Q: How does a binder grip a site where small glycines and an alanine offer mostly backbone, while the greasy side chains lie to either side? The target is a DUF7659 family protein from Staphylococcus epidermidis, and the binder is a nanobody.

Target sequence: MEKTIAEMKERHREEINNLPMAFAFNNKQLQEGLEKLSASKDEVVGIGAGGFMKKEDVHLLNDTLLRHEKELKLLKNN

Starting nanobody: QVQLVETGGGLVQAGGSLRLSCAASGRSISIYHMAWFRQAPGTEREFVALILYYGRTYYADSVKGRFVISRDNDKNMAYLQMNSLKSEDTAIYYCGAESPYVGKFEGVSEAMAYWGQGTQVTVSS

Structure prediction before any mutation:
């Protein structure tokens, strides 16, 4: 576990940046996003703001956000 | 309800820089994705930049490397730093906000639930 909040937030940002998601506001971006995720349109769910993920991967986002919340809480209490 | 107000637009020479601000009220933006879109006369509104509530950013190809979106949740602000401005960047710029959700993917659409009234950016050659 990191010693400072700043170091922890840096790792948290990197972990979010590596999650398997894509964003599209036009058809070109949609095609590129689906290719990036190796998914068809029927295999994805929306996550807001033009974002989408494979249905099977949504738990990665939710689990990561929950873990980040817990880690920040723990560091703050020490 | 989130209300959004853009400021910072104006007239600027090509090659110059401008920073747009989006002040939010009614709710904290800490749980909202924030975005900038723009619209030139006679065109449809087009995506410029997105910053997710957890910090991941996305840019339109036309602005990558020149524009930077950011947020300050404590001040309830989002920003768009625009560098190396070109005449084709001339448009009304709109700040948008939408809370995250998991739901059916409906294909490509305008994805923001809330919009500001816009601020004009004019780039002279």
């Amino acid at each position: 576990m990191e010693k400072t909040i700043a170091e922890m937030k840096e790792r948290h940002r990197e972990e979010i940046n590596n999650l398997p998601m894509a964003f599209a506001f036009n058809n070109k971006q949609l095609q590129e996003g689906l290719e990036k995720l190796s998914a068809s349109k029927d295999e994805v769910v929306g996550i807001g703001a033009g974002g989408f993920m494979k249905k099977e991967d949504v738990h990665l986002l939710n689990d990561t956000l929950l873990r980040h919340e817990k880690e920040l809480k723990l560091l703050k209490n020490n | 309800q989130v209300q959004l107000v853009e400021t910072g637009g104006g007239l600027v020479q090509a090659g110059g820089s401008l920073r747009l601000s989006c002040a939010a009220s009614g709710r904290s933006i800490s749980i909202y994705h924030m975005a900038w879109f723009r619209q030139a006369p006679g065109t449809e509104r087009e995506f410029v930049a997105l910053i997710l509530y957890y910090g991941r950013t996305y840019y339109a190809d036309s602005v990558k490397g020149r524009f930077v979106i950011s947020r300050d949740n404590d001040k309830n602000m989002a920003y768009l730093q625009m560098n190396s401005l070109k005449s084709e960047d001339t448009a009304i710029y709109y700040c948008g906000a939408e809370s995250p959700y998991v739901g059916k993917f409906e294909g490509v659409s305008e994805a923001m639930a809330y919009w500001g009234q816009g601020t004009q950016v004019t780039v002279s050659s």

A: Exposed backbone generally needs hydrogen-bond partners, and nonpolar side chains need close-fitting cover. Here the binder's CDR3 loop lies along target V45 to A49, while CDR2 meets target I16, F23 and F25. Every structure and binding effect discussed is computed, not measured.

Q: Each mutant is compared with the parent sequence, the best design so far. Take Y54W/Y58F/F105Y/A111S. Binder Y54 touches target I16, L61 and L65, Y58 meets target F23, F105 sits among target residues including L30, V45 and F52, and A111 meets target A49. Is this better, worse or the same?

A: Predicted better, so it becomes the parent sequence. In a shifted pose, W54 lies against target R13, I16 and F23 and hydrogen-bonds to N17. F58 adds target F25, Y105 moves toward target G50 and G51, and S111 makes only faint contact. The new hydrogen bond and aromatic contact may help, but no single change can take the credit.

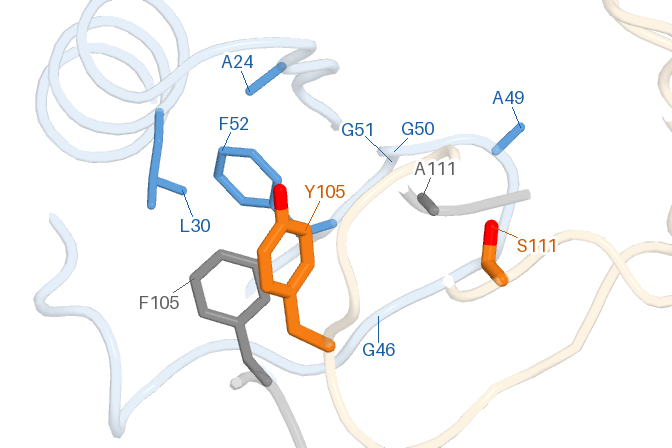
F105Y and A111S near target L30, A49, G50 and F52, with old side chains gray, new ones orange and target residues blue. In every panel, a dashed line is a polar contact in that particular model; the text follows the consensus of the predictions, so the two can differ.

Q: Does L52N/W54F/E98V/Y101H leave predicted binding better or worse? Binder L52 covers target F23, W54 bonds to target N17, E98 bonds to the backbone of target A49, and Y101 rests on target G48.

A: Far worse, by prediction. N52, V98 and H101 hardly reach the target, and F54 meets target I16, L61 and L65 with no bond to N17. Losing hydrogen bonds and nonpolar cover together is the likely cost.

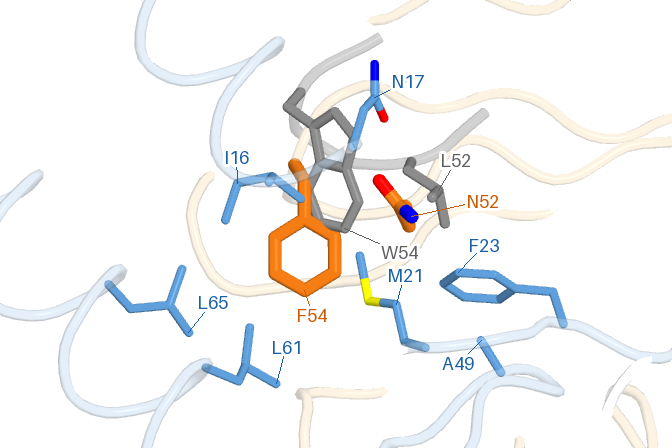
W54F and L52N with target I16, N17, F23, L61 and L65.

Q: What is the verdict on W54R/V108T: help, hindrance or neither? Binder W54 lies against target R13, I16 and F23, and V108 against target F25 and A49.

A: A large predicted hindrance. The pose shifts, R54 keeps only target I16, and T108 meets target A24, F25, N26 and L30. Arginine may be unwelcome near the positive target R13, and threonine brings a hydroxyl into largely greasy surroundings.

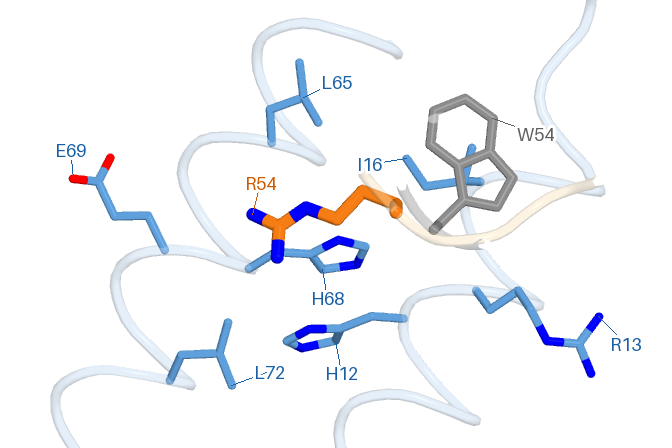
W54R with target R13, I16, L65 and E69.

Q: Would Y53I/F58I be predicted to bind more weakly or more strongly? Binder Y53 touches target L65, and F58 spans target F23 and F25.

A: More weakly, the predictions say. I53 has no lasting contact, I58 keeps only target F23, and in the shifted pose W54 loses its bond to target N17. Isoleucine probably lacks the reach of these rings.

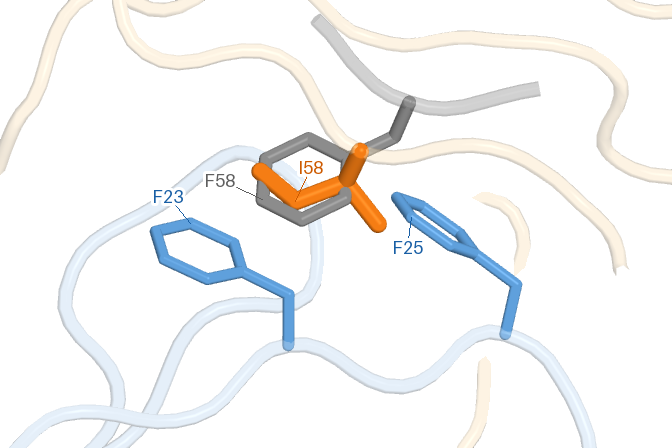
F58I beside target F23 and F25.

Q: Label Y101S/V102I as gain, loss or neutral. Binder Y101 rests on target G48, and V102 on target V45 and V58.

A: A predicted gain, and both changes carry forward. S101 only brushes target G46 to G48, while I102 keeps valine's partners. Its extra carbon may fill that nonpolar space more snugly.

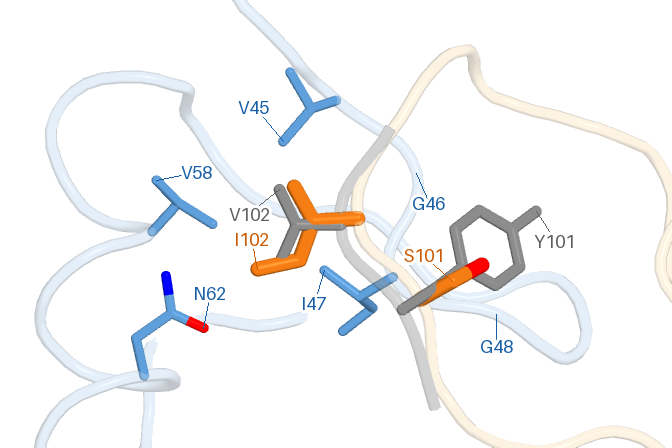
V102I and Y101S with target V45, G48 and V58.

Q: Is W54V/I102Y/Y105W/E106T better, worse or the same? Binder W54 bonds to target N17, I102 touches target V45 and V58, Y105 now bonds to the backbone of target A24, and E106 grazes target G50.

A: Far worse in the prediction, which finds no reliable placement for the binder. New contacts cannot be read, though shrinking one contact residue while enlarging two others plausibly spoils the fit.

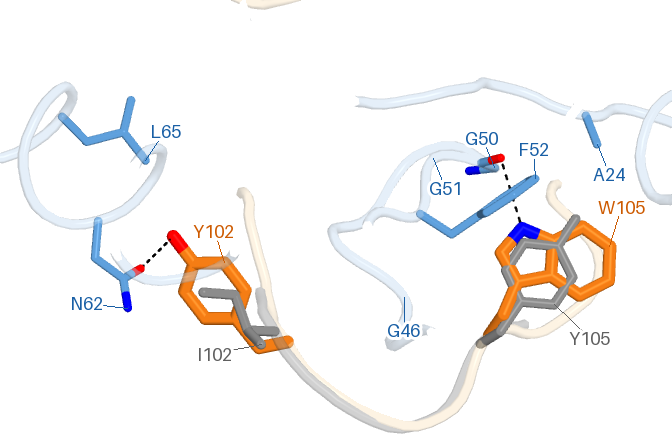
Y105W and I102Y with target A24, G46, F52 and N62.

Q: Binder K104 only skims target G46, as E106 does target G50. Does K104P/E106G leave modelled binding better or worse?

A: Predicted worse. Both contacts stay faint, and binder S101 even gains a backbone bond to target G48, so contacts do not explain it. Proline and glycine may alter the loop's preferred shape.

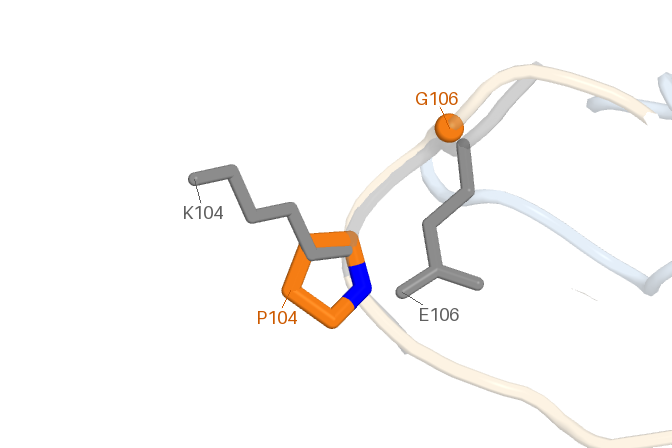
K104P and E106G, with no target residue close enough to draw.

Q: Binder S99 has no persistent contact with the target. Is S99R a help, a hindrance or neither?

A: A predicted help, and it joins the parent sequence. R99 has no persistent contact either, so the interface offers no explanation.

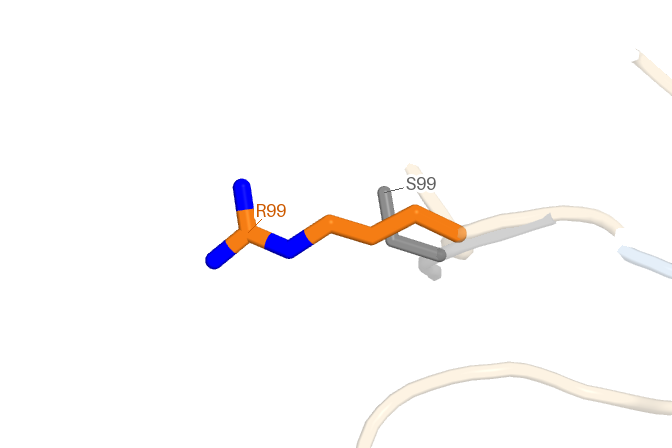
S99R, with no target residue within drawing range.

Q: Would L50V/Y53W/R56P/Y105V be expected to bind more weakly or more strongly? Binder L50 touches target F25 and A49, Y53 and R56 make glancing contacts, and Y105 lies against target L30, G46, G50 and F52 while bonding to A24.

A: Much more weakly, as modelled. V105 trades all those partners for target V45, and V50 loses target A49. W53 meets target L65, and P56 grazes target N17. Removing the tyrosine is a plausible cause, though it is not isolated.

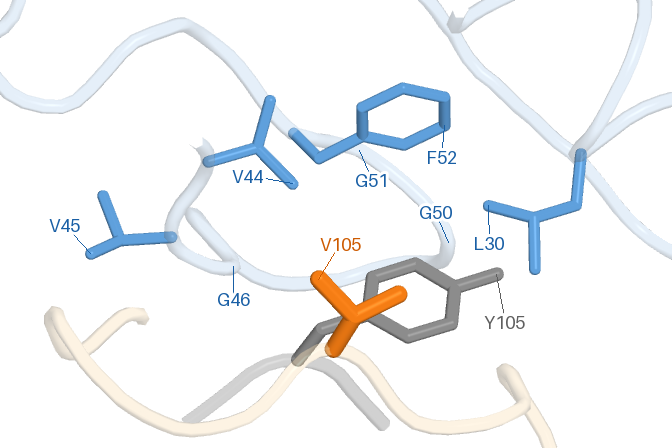
Y105V with target L30, V45, G50 and F52.

Q: Gain, loss or neutral for E98F/V108D? Binder E98 touches target G48 and bonds to the backbone of A49, while V108 covers target F25 and A49.

A: A large predicted loss, with no dependable bound arrangement. Aspartate would put a charge against nonpolar side chains, and phenylalanine may crowd the target backbone.

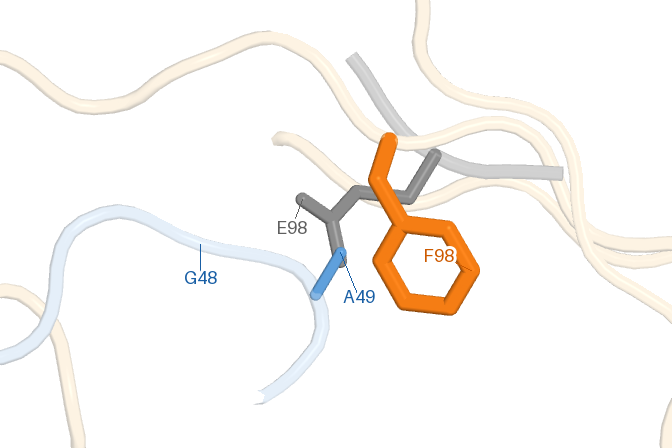
E98F beside target G48 and A49.

Q: Is R56Q/Y105L better, worse or the same? Binder R56 brushes target N17 and F23, and Y105 has its ring contacts and its bond to target A24.

A: Computed to be worse. Q56 remains peripheral, and L105 touches only target K41 and F52. Binder W54 and S111 also lose hydrogen bonds to target N17 and A49, respectively. Greasiness alone seems a poor substitute for tyrosine's flat ring and hydroxyl.

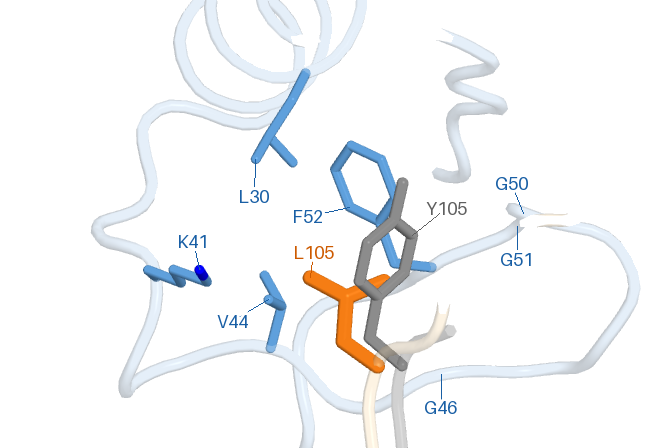
Y105L with target L30, K41 and F52.

Q: Does I102V/K104Y leave computed binding better or worse? Binder I102 touches target V45 and V58, and K104 skims target G46.

A: Far worse, by prediction. V102 and Y104 keep the same partners, so contacts do not account for so large a drop. A looser fit by valine could be part of it.

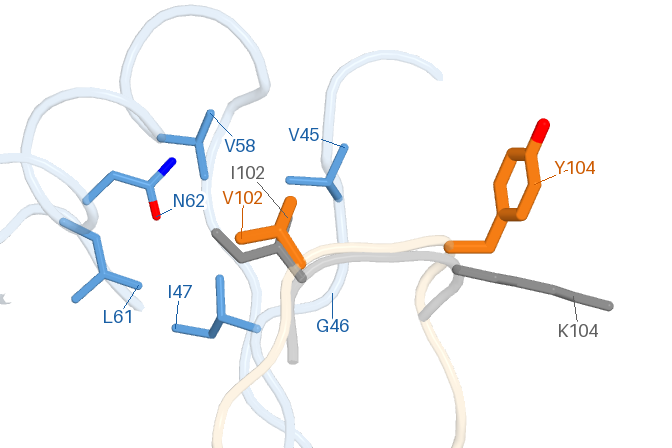
I102V and K104Y with target V45, G46 and V58.

Q: What is the verdict on L50N/Y53F/G103A/Y105W? Binder L50 covers target F25 and A49, Y53 grazes target I16 and L65, G103 pairs backbones with target G46, and Y105 bonds to target A24.

A: A large predicted hindrance. A103 keeps the pairing, F53 settles against its neighbours, and N50 bonds to the backbone of target A49 but leaves F25. W105 occupies tyrosine's site without the bond to target A24, and binder V108 and S111 lose target A49. Added bulk may unsettle CDR3, and asparagine may be too polar for its spot.

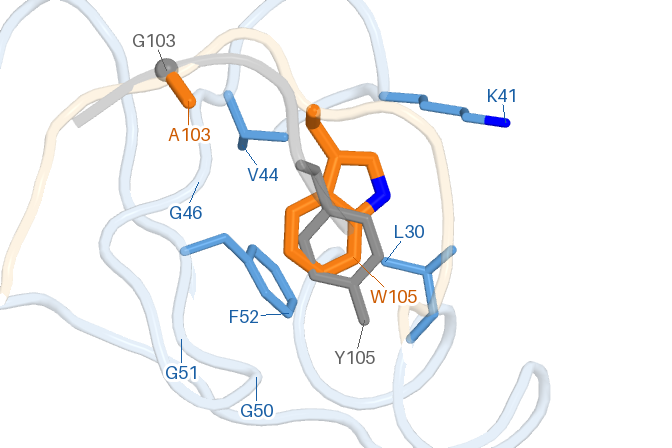
Y105W and G103A with target L30, G46, G50 and F52.

Q: Binder M34 makes no lasting target contact. Is M34I predicted to bind more weakly or more strongly?

A: Probably neither; predicted binding is roughly equal, and the parent sequence stays. I34 also makes no lasting contact, which may be why.

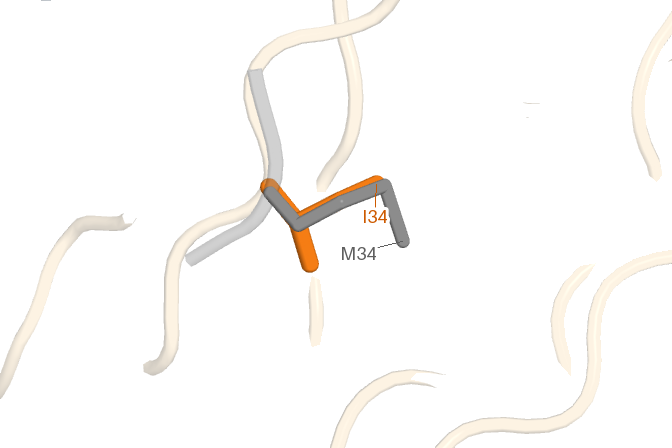
M34I, with no target residue near enough to show.

Q: Label F58M/E98Y/K104H/Y105S as gain, loss or neutral. Binder F58 spans target F23 and F25, E98 bonds to target A49, K104 skims target G46, and Y105 touches target L30, G46, G50 and F52.

A: A large predicted loss, without a trustworthy pose. Removing rings from two separate patches while adding one beside the target backbone probably leaves too little that fits.

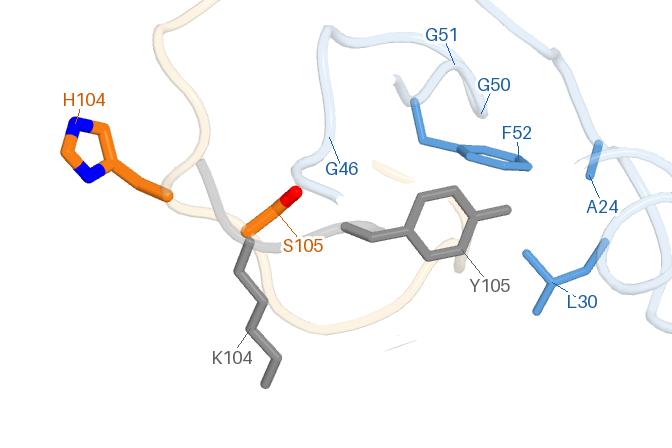
Y105S and K104H laid onto the parent sequence's pose, with target A24, L30, G46 and F52.

Q: Binder E106 grazes target G50. Is E106L better, worse or the same?

A: About the same in predicted binding, so it is not kept. L106 is just as marginal to target G50, suggesting that the charge here matters little.

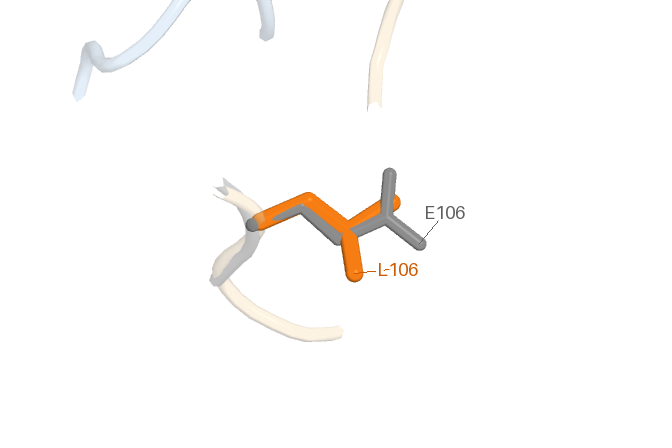
E106L, with no target residue close enough to draw.

Q: Does I102V alone leave expected binding better or worse? Binder I102 sits against target V45 and V58.

A: Predicted worse. Valine reaches both but presumably fills the space less well. This supports a role for isoleucine in the Y101S/V102I gain, and suggests that K104Y added to the larger drop of I102V/K104Y.

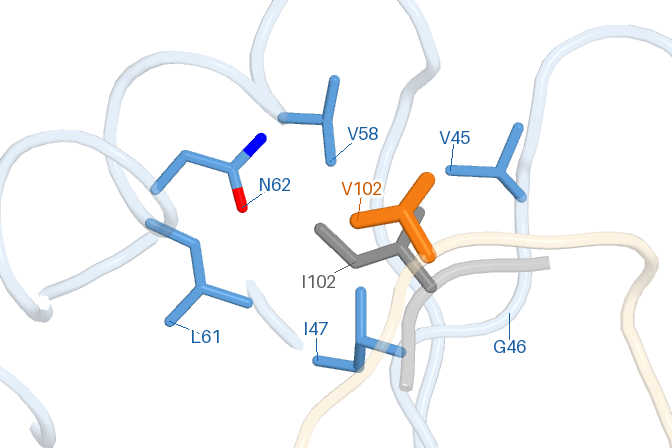
I102V with target V45, I47 and V58.

Q: Is I31T/E98T a help, a hindrance or neither? Binder I31 has no stable target contact, while E98 touches target G48 and bonds to the backbone of A49.

A: A predicted help, and both changes are kept. T31 stays out of contact, and T98 rests on target A49 without the hydrogen bond. Binder S101 gains a backbone bond to target I47, Y53 closes on target L65, and W54 adds target M21. A shorter side chain at 98 may let the backbones approach, but the two changes are not separated.

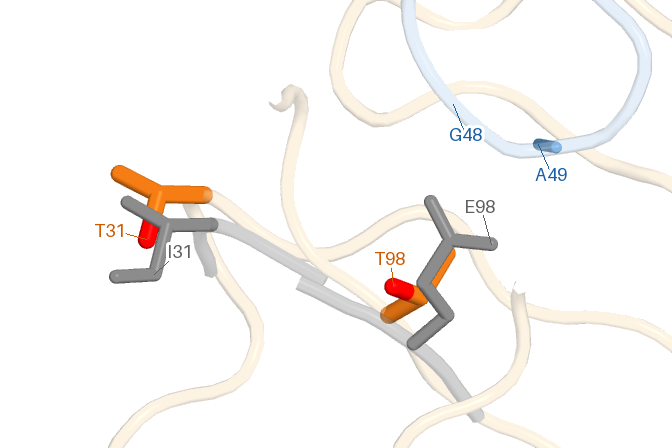
E98T and I31T with target G48 and A49.

Q: Which design comes out best overall?

A: That mutant, which carries I31T/Y54W/Y58F/E98T/S99R/Y101S/V102I/F105Y/A111S and is predicted to bind far better than the start, with a confidently modelled interface.

Final nanobody: QVQLVETGGGLVQAGGSLRLSCAASGRSISTYHMAWFRQAPGTEREFVALILYWGRTFYADSVKGRFVISRDNDKNMAYLQMNSLKSEDTAIYYCGATRPSIGKYEGVSESMAYWGQGTQVTVSS

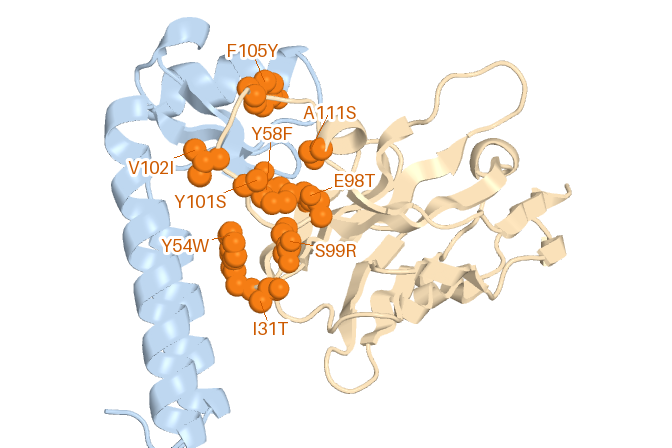
The whole final complex, with the target pale blue, the binder pale orange and side chains that differ from the start as orange spheres.

Q: What does this target want from a binder?

A: The predictions favor backbone pairing flanked by fitted nonpolar contacts. Binder G103 and S101 pair with target G46 to G48, and S111 bonds to the backbone of target A49, with a compact T98 alongside. Isoleucine beats valine at binder 102, by target V58, and tyrosine suits 105, against target L30, G46, G50 and F52. In CDR2 they favor tryptophan at 54, covering target I16 and bonding to N17, and phenylalanine at 58, which joins binder L50, L52 and V108 over target F23 and F25. Arginine at binder 99 is favored for no visible reason.

They disfavor mutants that replace binder W54, F58 or Y105, put polar groups at 50, 52 or 108, place an aromatic ring at 98, or combine proline at 104 with glycine at 106. Those warnings rest on combined changes, so each is less certain than the preference for isoleucine at 102.